Scientist: Which surface does this nanobody cover on the putative N-acetyltransferase YjcF from Planctomycetia?

The target is: MEFVTIQWCTPLYQEALDLRHEVLRKPLGISFSPEDLDAEHSDRHFGVTVDGVLVATLSARPLDGGAVKFRQMAVAPEHQNKGIGAFLMRNAEELLGDSGVRSFRLHAREEATGFYEKLGYQNVDAPFVEVGIPHQAMQKHVGA

The starting binder is: EVQLVESGGGLVQAGGSLRLSCVASGIDLSMDPMAWYRQPPGNERDWVATIYGTITDYADSVKGRFTVSRDNAKNTLYLQMNSLEPEDTATYYCWDLDRFIWGQGTLVTVSS

Colleague: Mostly strands and neighboring loops, mixing charged and hydrophobic side chains. None of these binders has been made or tested, so structures and outcomes alike are predictions. Numbering is sequential along each chain rather than by an antibody scheme.

Scientist: The starting binder is our working design. Its Tyr52, in CDR2, lies against target Glu130, and Asp98, in CDR3, salt-bridges target Lys69. Would you expect Tyr52Arg with Asp98Gln to help engagement?

Colleague: No, they should greatly hinder it, and no reliable pose emerges. Losing the salt bridge may contribute, but neither replacement is isolated.

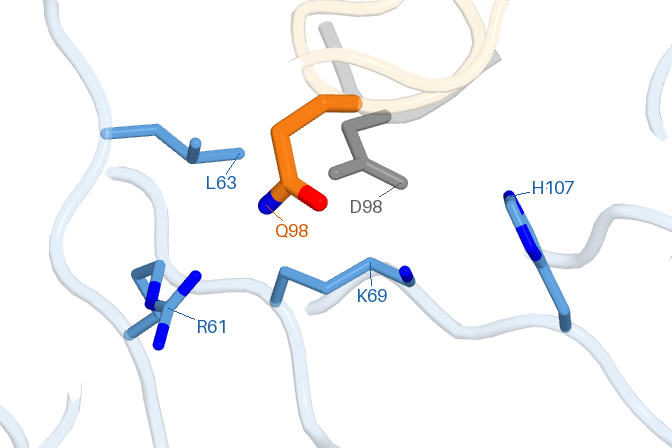
Asp98Gln overlaid on the earlier pose near target Lys69 and His107, with the old side chain gray, the new orange and target residues blue. Only one of the repeated predictions is pictured each time, with dashes for its possible hydrogen bonds; the text follows the consensus of the predictions, so the two can differ.

Scientist: In CDR3, Leu97 contacts target Phe128, and the backbones of Leu97 and Arg99 hydrogen-bond to target His107 and Arg105, respectively. Is Leu97Ile with Arg99Gly deleterious?

Colleague: Yes, severely, by prediction. The binder's placement becomes uncertain; glycine might loosen the loop.

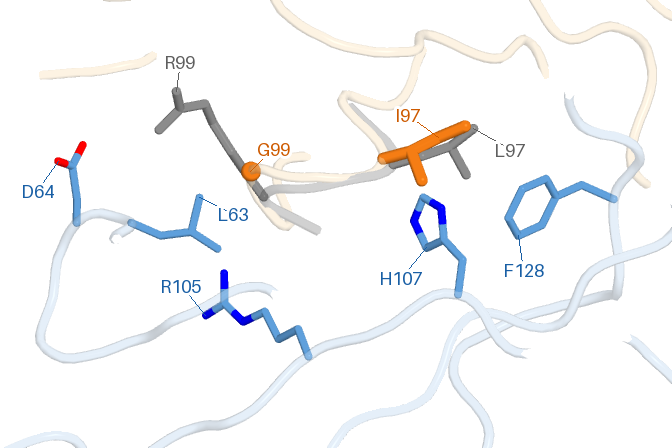
Leu97Ile and Arg99Gly overlaid on the earlier pose near target Arg105, His107 and Phe128.

Scientist: At those same positions, assess whether Leu97Ile with Arg99Glu damages binding.

Colleague: It does; predicted binding suffers badly, with no dependable structure to explain why.

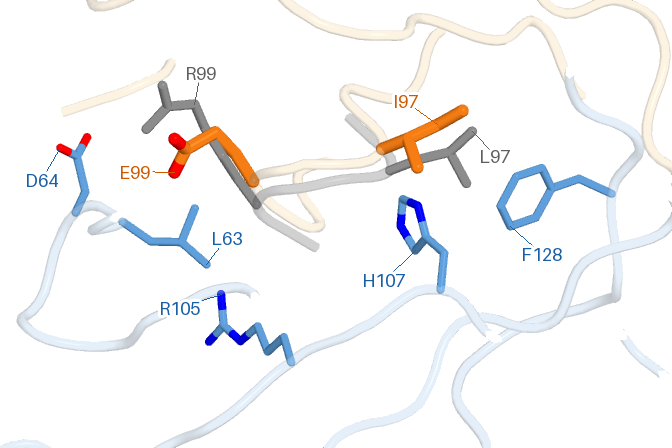
Leu97Ile and Arg99Glu near target Asp64, Arg105 and Phe128.

Scientist: CDR2's Ile55 rests on target Val131. Is Ile55Leu, together with Leu97Ile, bad news?

Colleague: Yes, the prediction is very bad, again without a convincing pose. Leu97Ile recurs in these losses, though never alone.

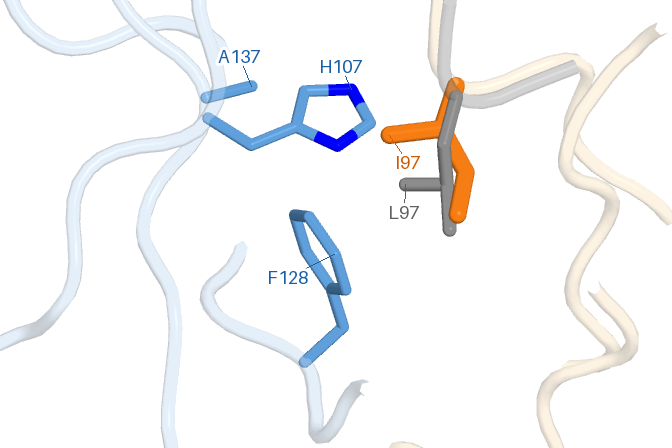
Leu97Ile near target His107 and Phe128.

Scientist: CDR1's Pro33 grazes target His107 and Glu130. Would the Pro33Ser variant bind better or worse?

Colleague: Neither; it should bind about the same. Serine hydrogen-bonds to target Glu130, but packing lost elsewhere may offset that. The working design stays unchanged.

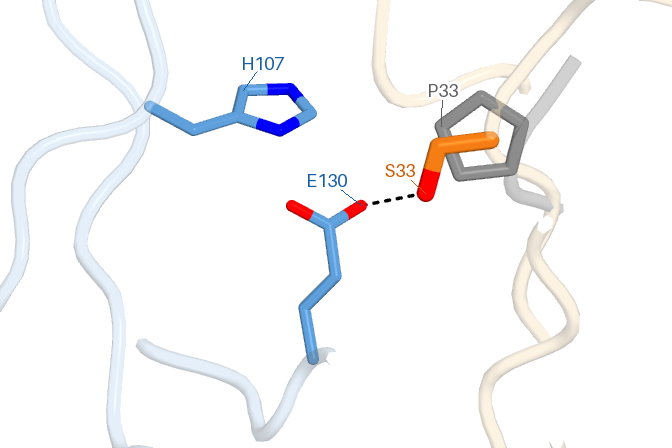
Pro33Ser near target His107 and Glu130.

Scientist: Would you expect Pro33Ser to help when combined with Leu97Ile, beside target Phe128?

Colleague: Yes, the pair should help, and it enters the working design. Ser33 bonds to target Glu130, while Ile97 keeps its backbone bond and nestles against both target His107 and Phe128. Since serine alone is neutral, isoleucine appears to contribute, perhaps needing Pro33 gone to accommodate its branch near the backbone.

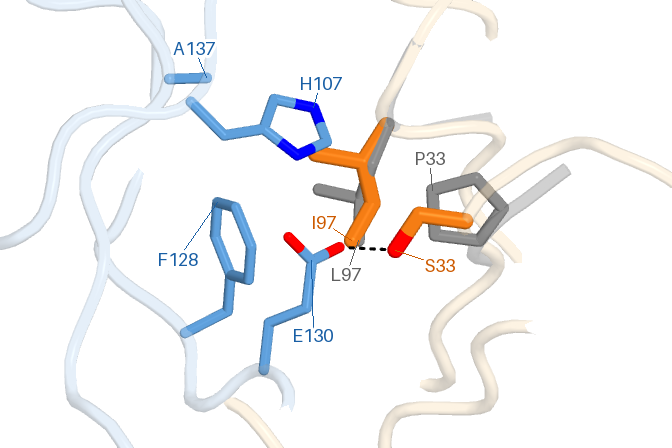
Pro33Ser and Leu97Ile near target His107, Phe128 and Glu130.

Scientist: Binder Tyr52 now also hydrogen-bonds to target Arg71, and binder Arg99 touches target Leu63 and salt-bridges Asp64. Is Tyr52Glu with Arg99Glu deleterious?

Colleague: No; it is predicted to be advantageous, and both are carried forward. Glu52 salt-bridges target Arg71, and Glu99 target Arg105, despite sitting near the target's acidic Asp64. Pairing with those arginines plausibly helps, though the credit cannot be divided.

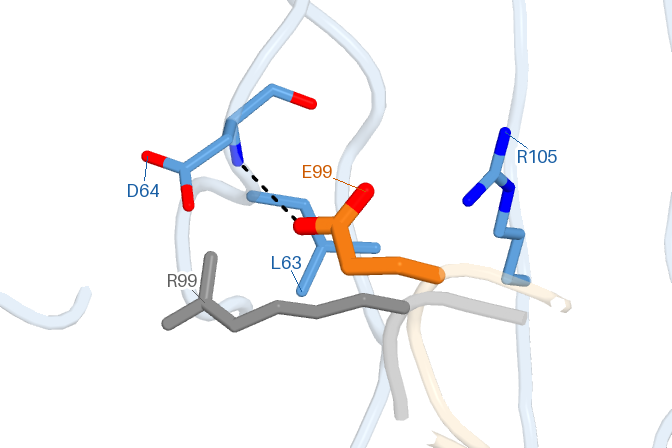
Arg99Glu near target Leu63, Asp64 and Arg105.

Scientist: Binder Ile97 meets target His107 and Phe128, while CDR3's Phe100 covers target Arg105, Val124 and Gln139. Assess whether Ile97Val with Phe100Met damages binding.

Colleague: It does; modelled binding suffers greatly. Both keep their partners, but the Glu52 bridge to target Arg71 disappears. Smaller valine and flexible methionine may support the interface less well.

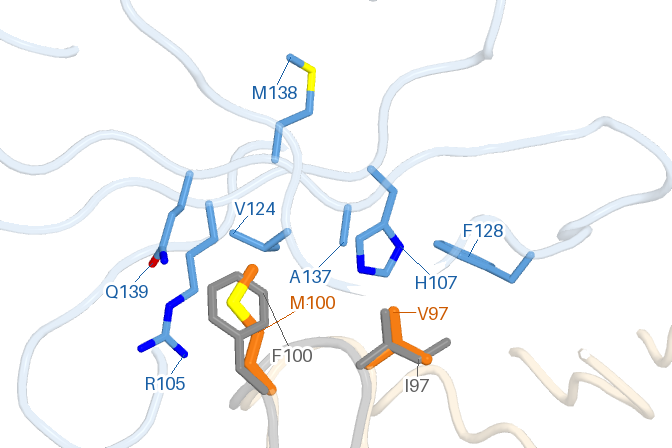
Ile97Val and Phe100Met near target His107, Val124 and Phe128.

Scientist: Is Ile55Leu alone, at the contact with target Val131, bad news?

Colleague: No, it is good news for predicted binding, and joins the working design. Leucine only brushes target Arg25 and Val131, so the contacts do not explain the gain.

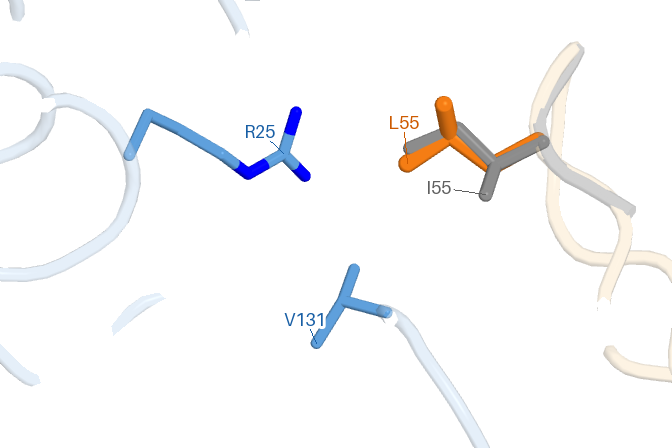
Ile55Leu near target Arg25 and Val131.

Scientist: Binder Ser33 hydrogen-bonds to target Lys69 and Glu130. Binder Asp98 salt-bridges that lysine and hydrogen-bonds to target His107. Would Ser33Glu with Asp98Gln bind better or worse?

Colleague: Far worse than the working design, by prediction, with no trustworthy pose. Glutamine gives up the charge pairing, and glutamate could repel target Glu130.

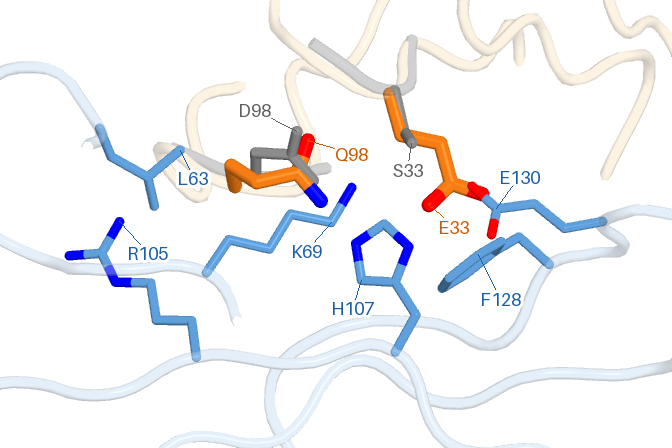
Ser33Glu and Asp98Gln overlaid on the earlier pose near target Lys69, His107 and Glu130.

Scientist: CDR2's Thr54 hydrogen-bonds to the target's own Ser33 and Asp36 and leans on its Glu35. Would you expect Thr54Ser with binder Ser33Asp to help?

Colleague: No, they should hinder engagement. Asp33 salt-bridges target Lys69 but approaches the like-charged Glu130, Ser54 retains only faint contact, and Glu52 loses its bridge. Repulsion or lost packing could be responsible.

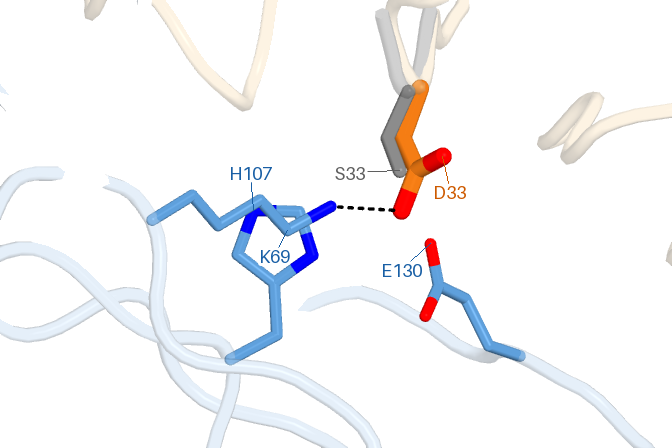
Ser33Asp near target Lys69, His107 and Glu130.

Scientist: CDR2's Asp57 hydrogen-bonds to the target backbone at Val131 and Gly132. Is Asp57Phe deleterious alongside Phe100Met, over target Val124?

Colleague: Yes, it is predicted to be highly deleterious, leaving the pose unresolved. Phenylalanine's side chain cannot make those bonds, though methionine may share the blame.

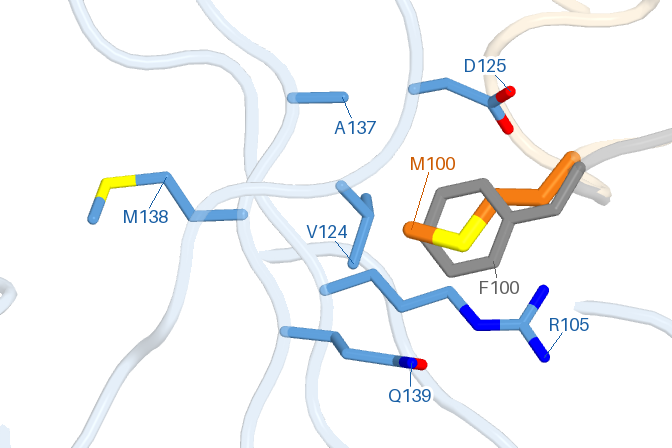
Phe100Met near target Arg105, Val124 and Gln139.

Scientist: Consider Ile97, against target His107 and Phe128, and Asp98, bonded to target Lys69, Arg105 and His107. Assess whether Ile97Leu with Asp98Glu damages binding.

Colleague: It does; computed binding falls sharply. Glu98 keeps the salt bridge but loses the hydrogen bonds and nears target Glu130. Leu97 trades packing against target His107 for a backbone bond. Preserving charge and hydrophobicity seems insufficient when shape changes.

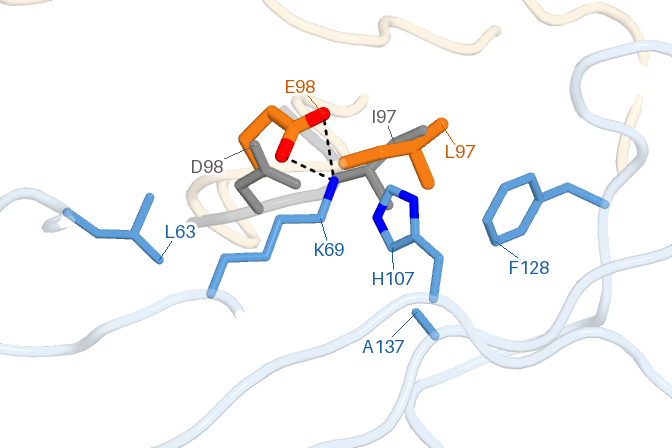
Ile97Leu and Asp98Glu near target Lys69, His107 and Phe128.

Scientist: Binder Glu99 contacts target Asp64 and salt-bridges Arg105, which binder Phe100 also touches. Is Glu99Arg with Phe100Leu bad news?

Colleague: Neither good nor bad in the prediction, so neither is kept. Arg99 salt-bridges target Asp64, and Leu100 holds on to target Val124. One charge pair may substitute for the other.

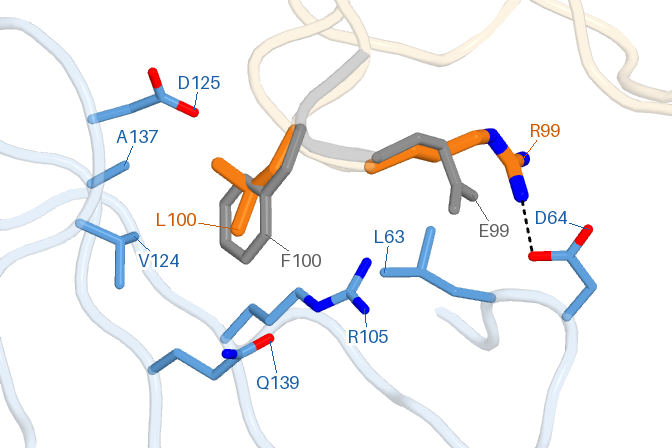
Glu99Arg and Phe100Leu near target Asp64, Arg105 and Val124.

Scientist: Would Phe100Trp, on the target's Arg105, Val124 and Gln139 patch, bind better or worse?

Colleague: It is expected to bind far worse. Tryptophan keeps those contacts and adds target Ala137, while binder Trp102 loses its packing against target Ala126. The larger ring may disturb its neighbors, although the contacts hardly explain so large a loss.

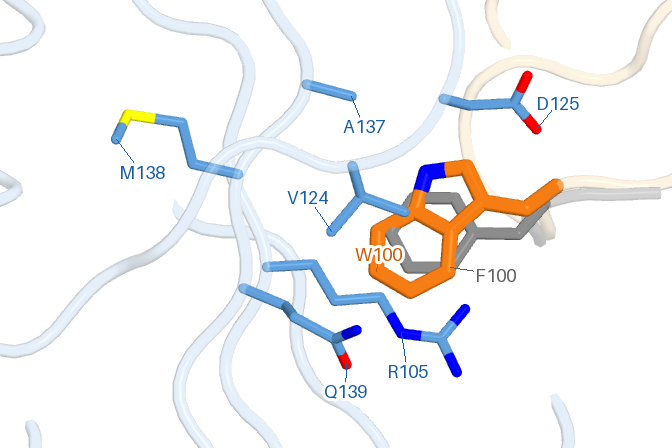
Phe100Trp near target Arg105, Val124 and Ala137.

Scientist: Would you expect Phe100Leu alone to help on that patch?

Colleague: No, modelled engagement seems unaffected, and Phe100 stays. Leucine reaches target Arg105 and Val124, suggesting that an aromatic ring is optional.

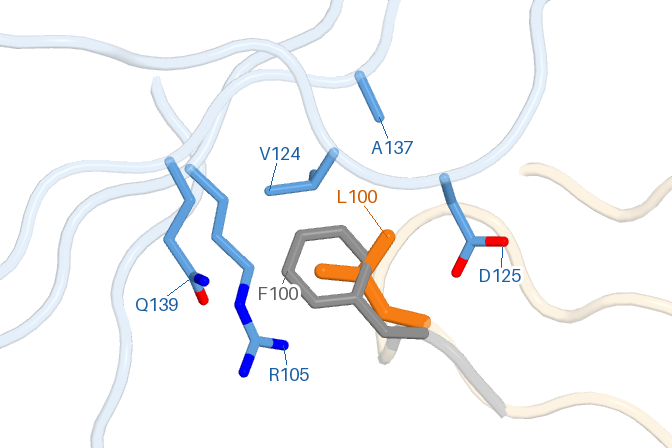
Phe100Leu near target Arg105, Val124 and Gln139.

Scientist: Is Ile97Thr deleterious, where isoleucine meets target His107 and Phe128?

Colleague: Yes, strongly so in the prediction. Threonine still touches Phe128 but exchanges packing against His107 for hydrogen bonds. Those apparently cannot compensate for a smaller, more polar side chain.

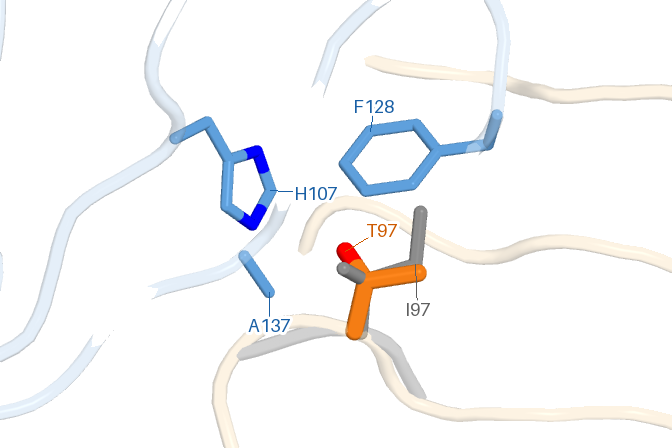
Ile97Thr near target His107 and Phe128.

Scientist: Binder Ser33 bonds to target Lys69 and Glu130, and Phe100 still covers its patch. Assess whether Ser33Thr with Phe100Leu damages binding.

Colleague: It doesn't; predicted binding is stable, and the working design stands. Thr33 keeps the bond to target Lys69 and presses against His107, perhaps offsetting the lost Glu130 bond. Leu100 again contacts target Arg105 and Val124.

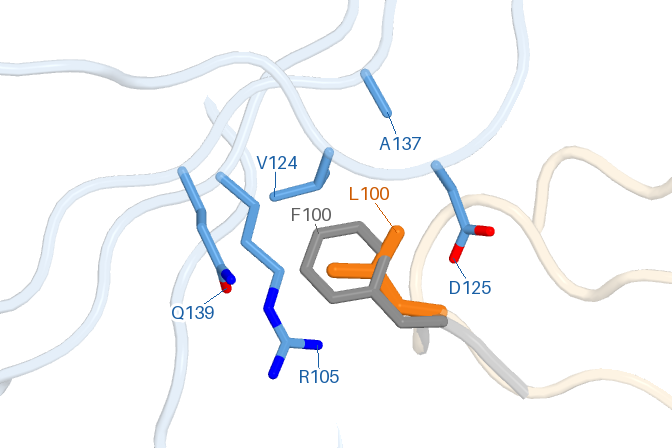
Phe100Leu beside target Arg105 and Val124.

Scientist: Which design comes out best overall?

Colleague: The one carrying Pro33Ser, Tyr52Glu, Ile55Leu, Leu97Ile and Arg99Glu. It is predicted to bind far better than the start, with a confidently modelled interface.

Its sequence is: EVQLVESGGGLVQAGGSLRLSCVASGIDLSMDSMAWYRQPPGNERDWVATIEGTLTDYADSVKGRFTVSRDNAKNTLYLQMNSLEPEDTATYYCWDIDEFIWGQGTLVTVSS

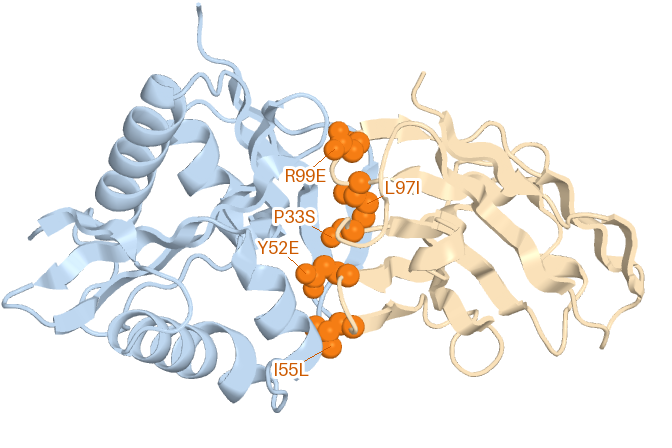
The whole final complex, with the target pale blue, the binder pale orange and side chains that differ from the start as orange spheres.

Scientist: What does this target want from a binder?

Colleague: The predictions favor acidic side chains facing its basic strand residues: binder Asp98 at target Lys69, and binder Glu52 at target Arg71, although neither position is varied alone. Position 99 seems to accept glutamate or arginine, having a partner of each charge nearby.

They also favor closely fitted hydrophobic side chains: isoleucine at 97 against target His107 and Phe128, accompanied by a small hydroxyl residue at binder position 33, and phenylalanine or leucine at 100 over target Val124. Leucine is preferred at 55 in this setting, for unclear reasons. Around these, binder Tyr37, Trp47, Thr50 and Asp57 hold the target's Ala126 to Gly132 stretch through packing and bonds to its backbone.

The clearest things to avoid are threonine at 97 and tryptophan at 100. Paired replacements also caution against an acid at binder position 33, methionine at 100, and giving up Asp57 or Asp98.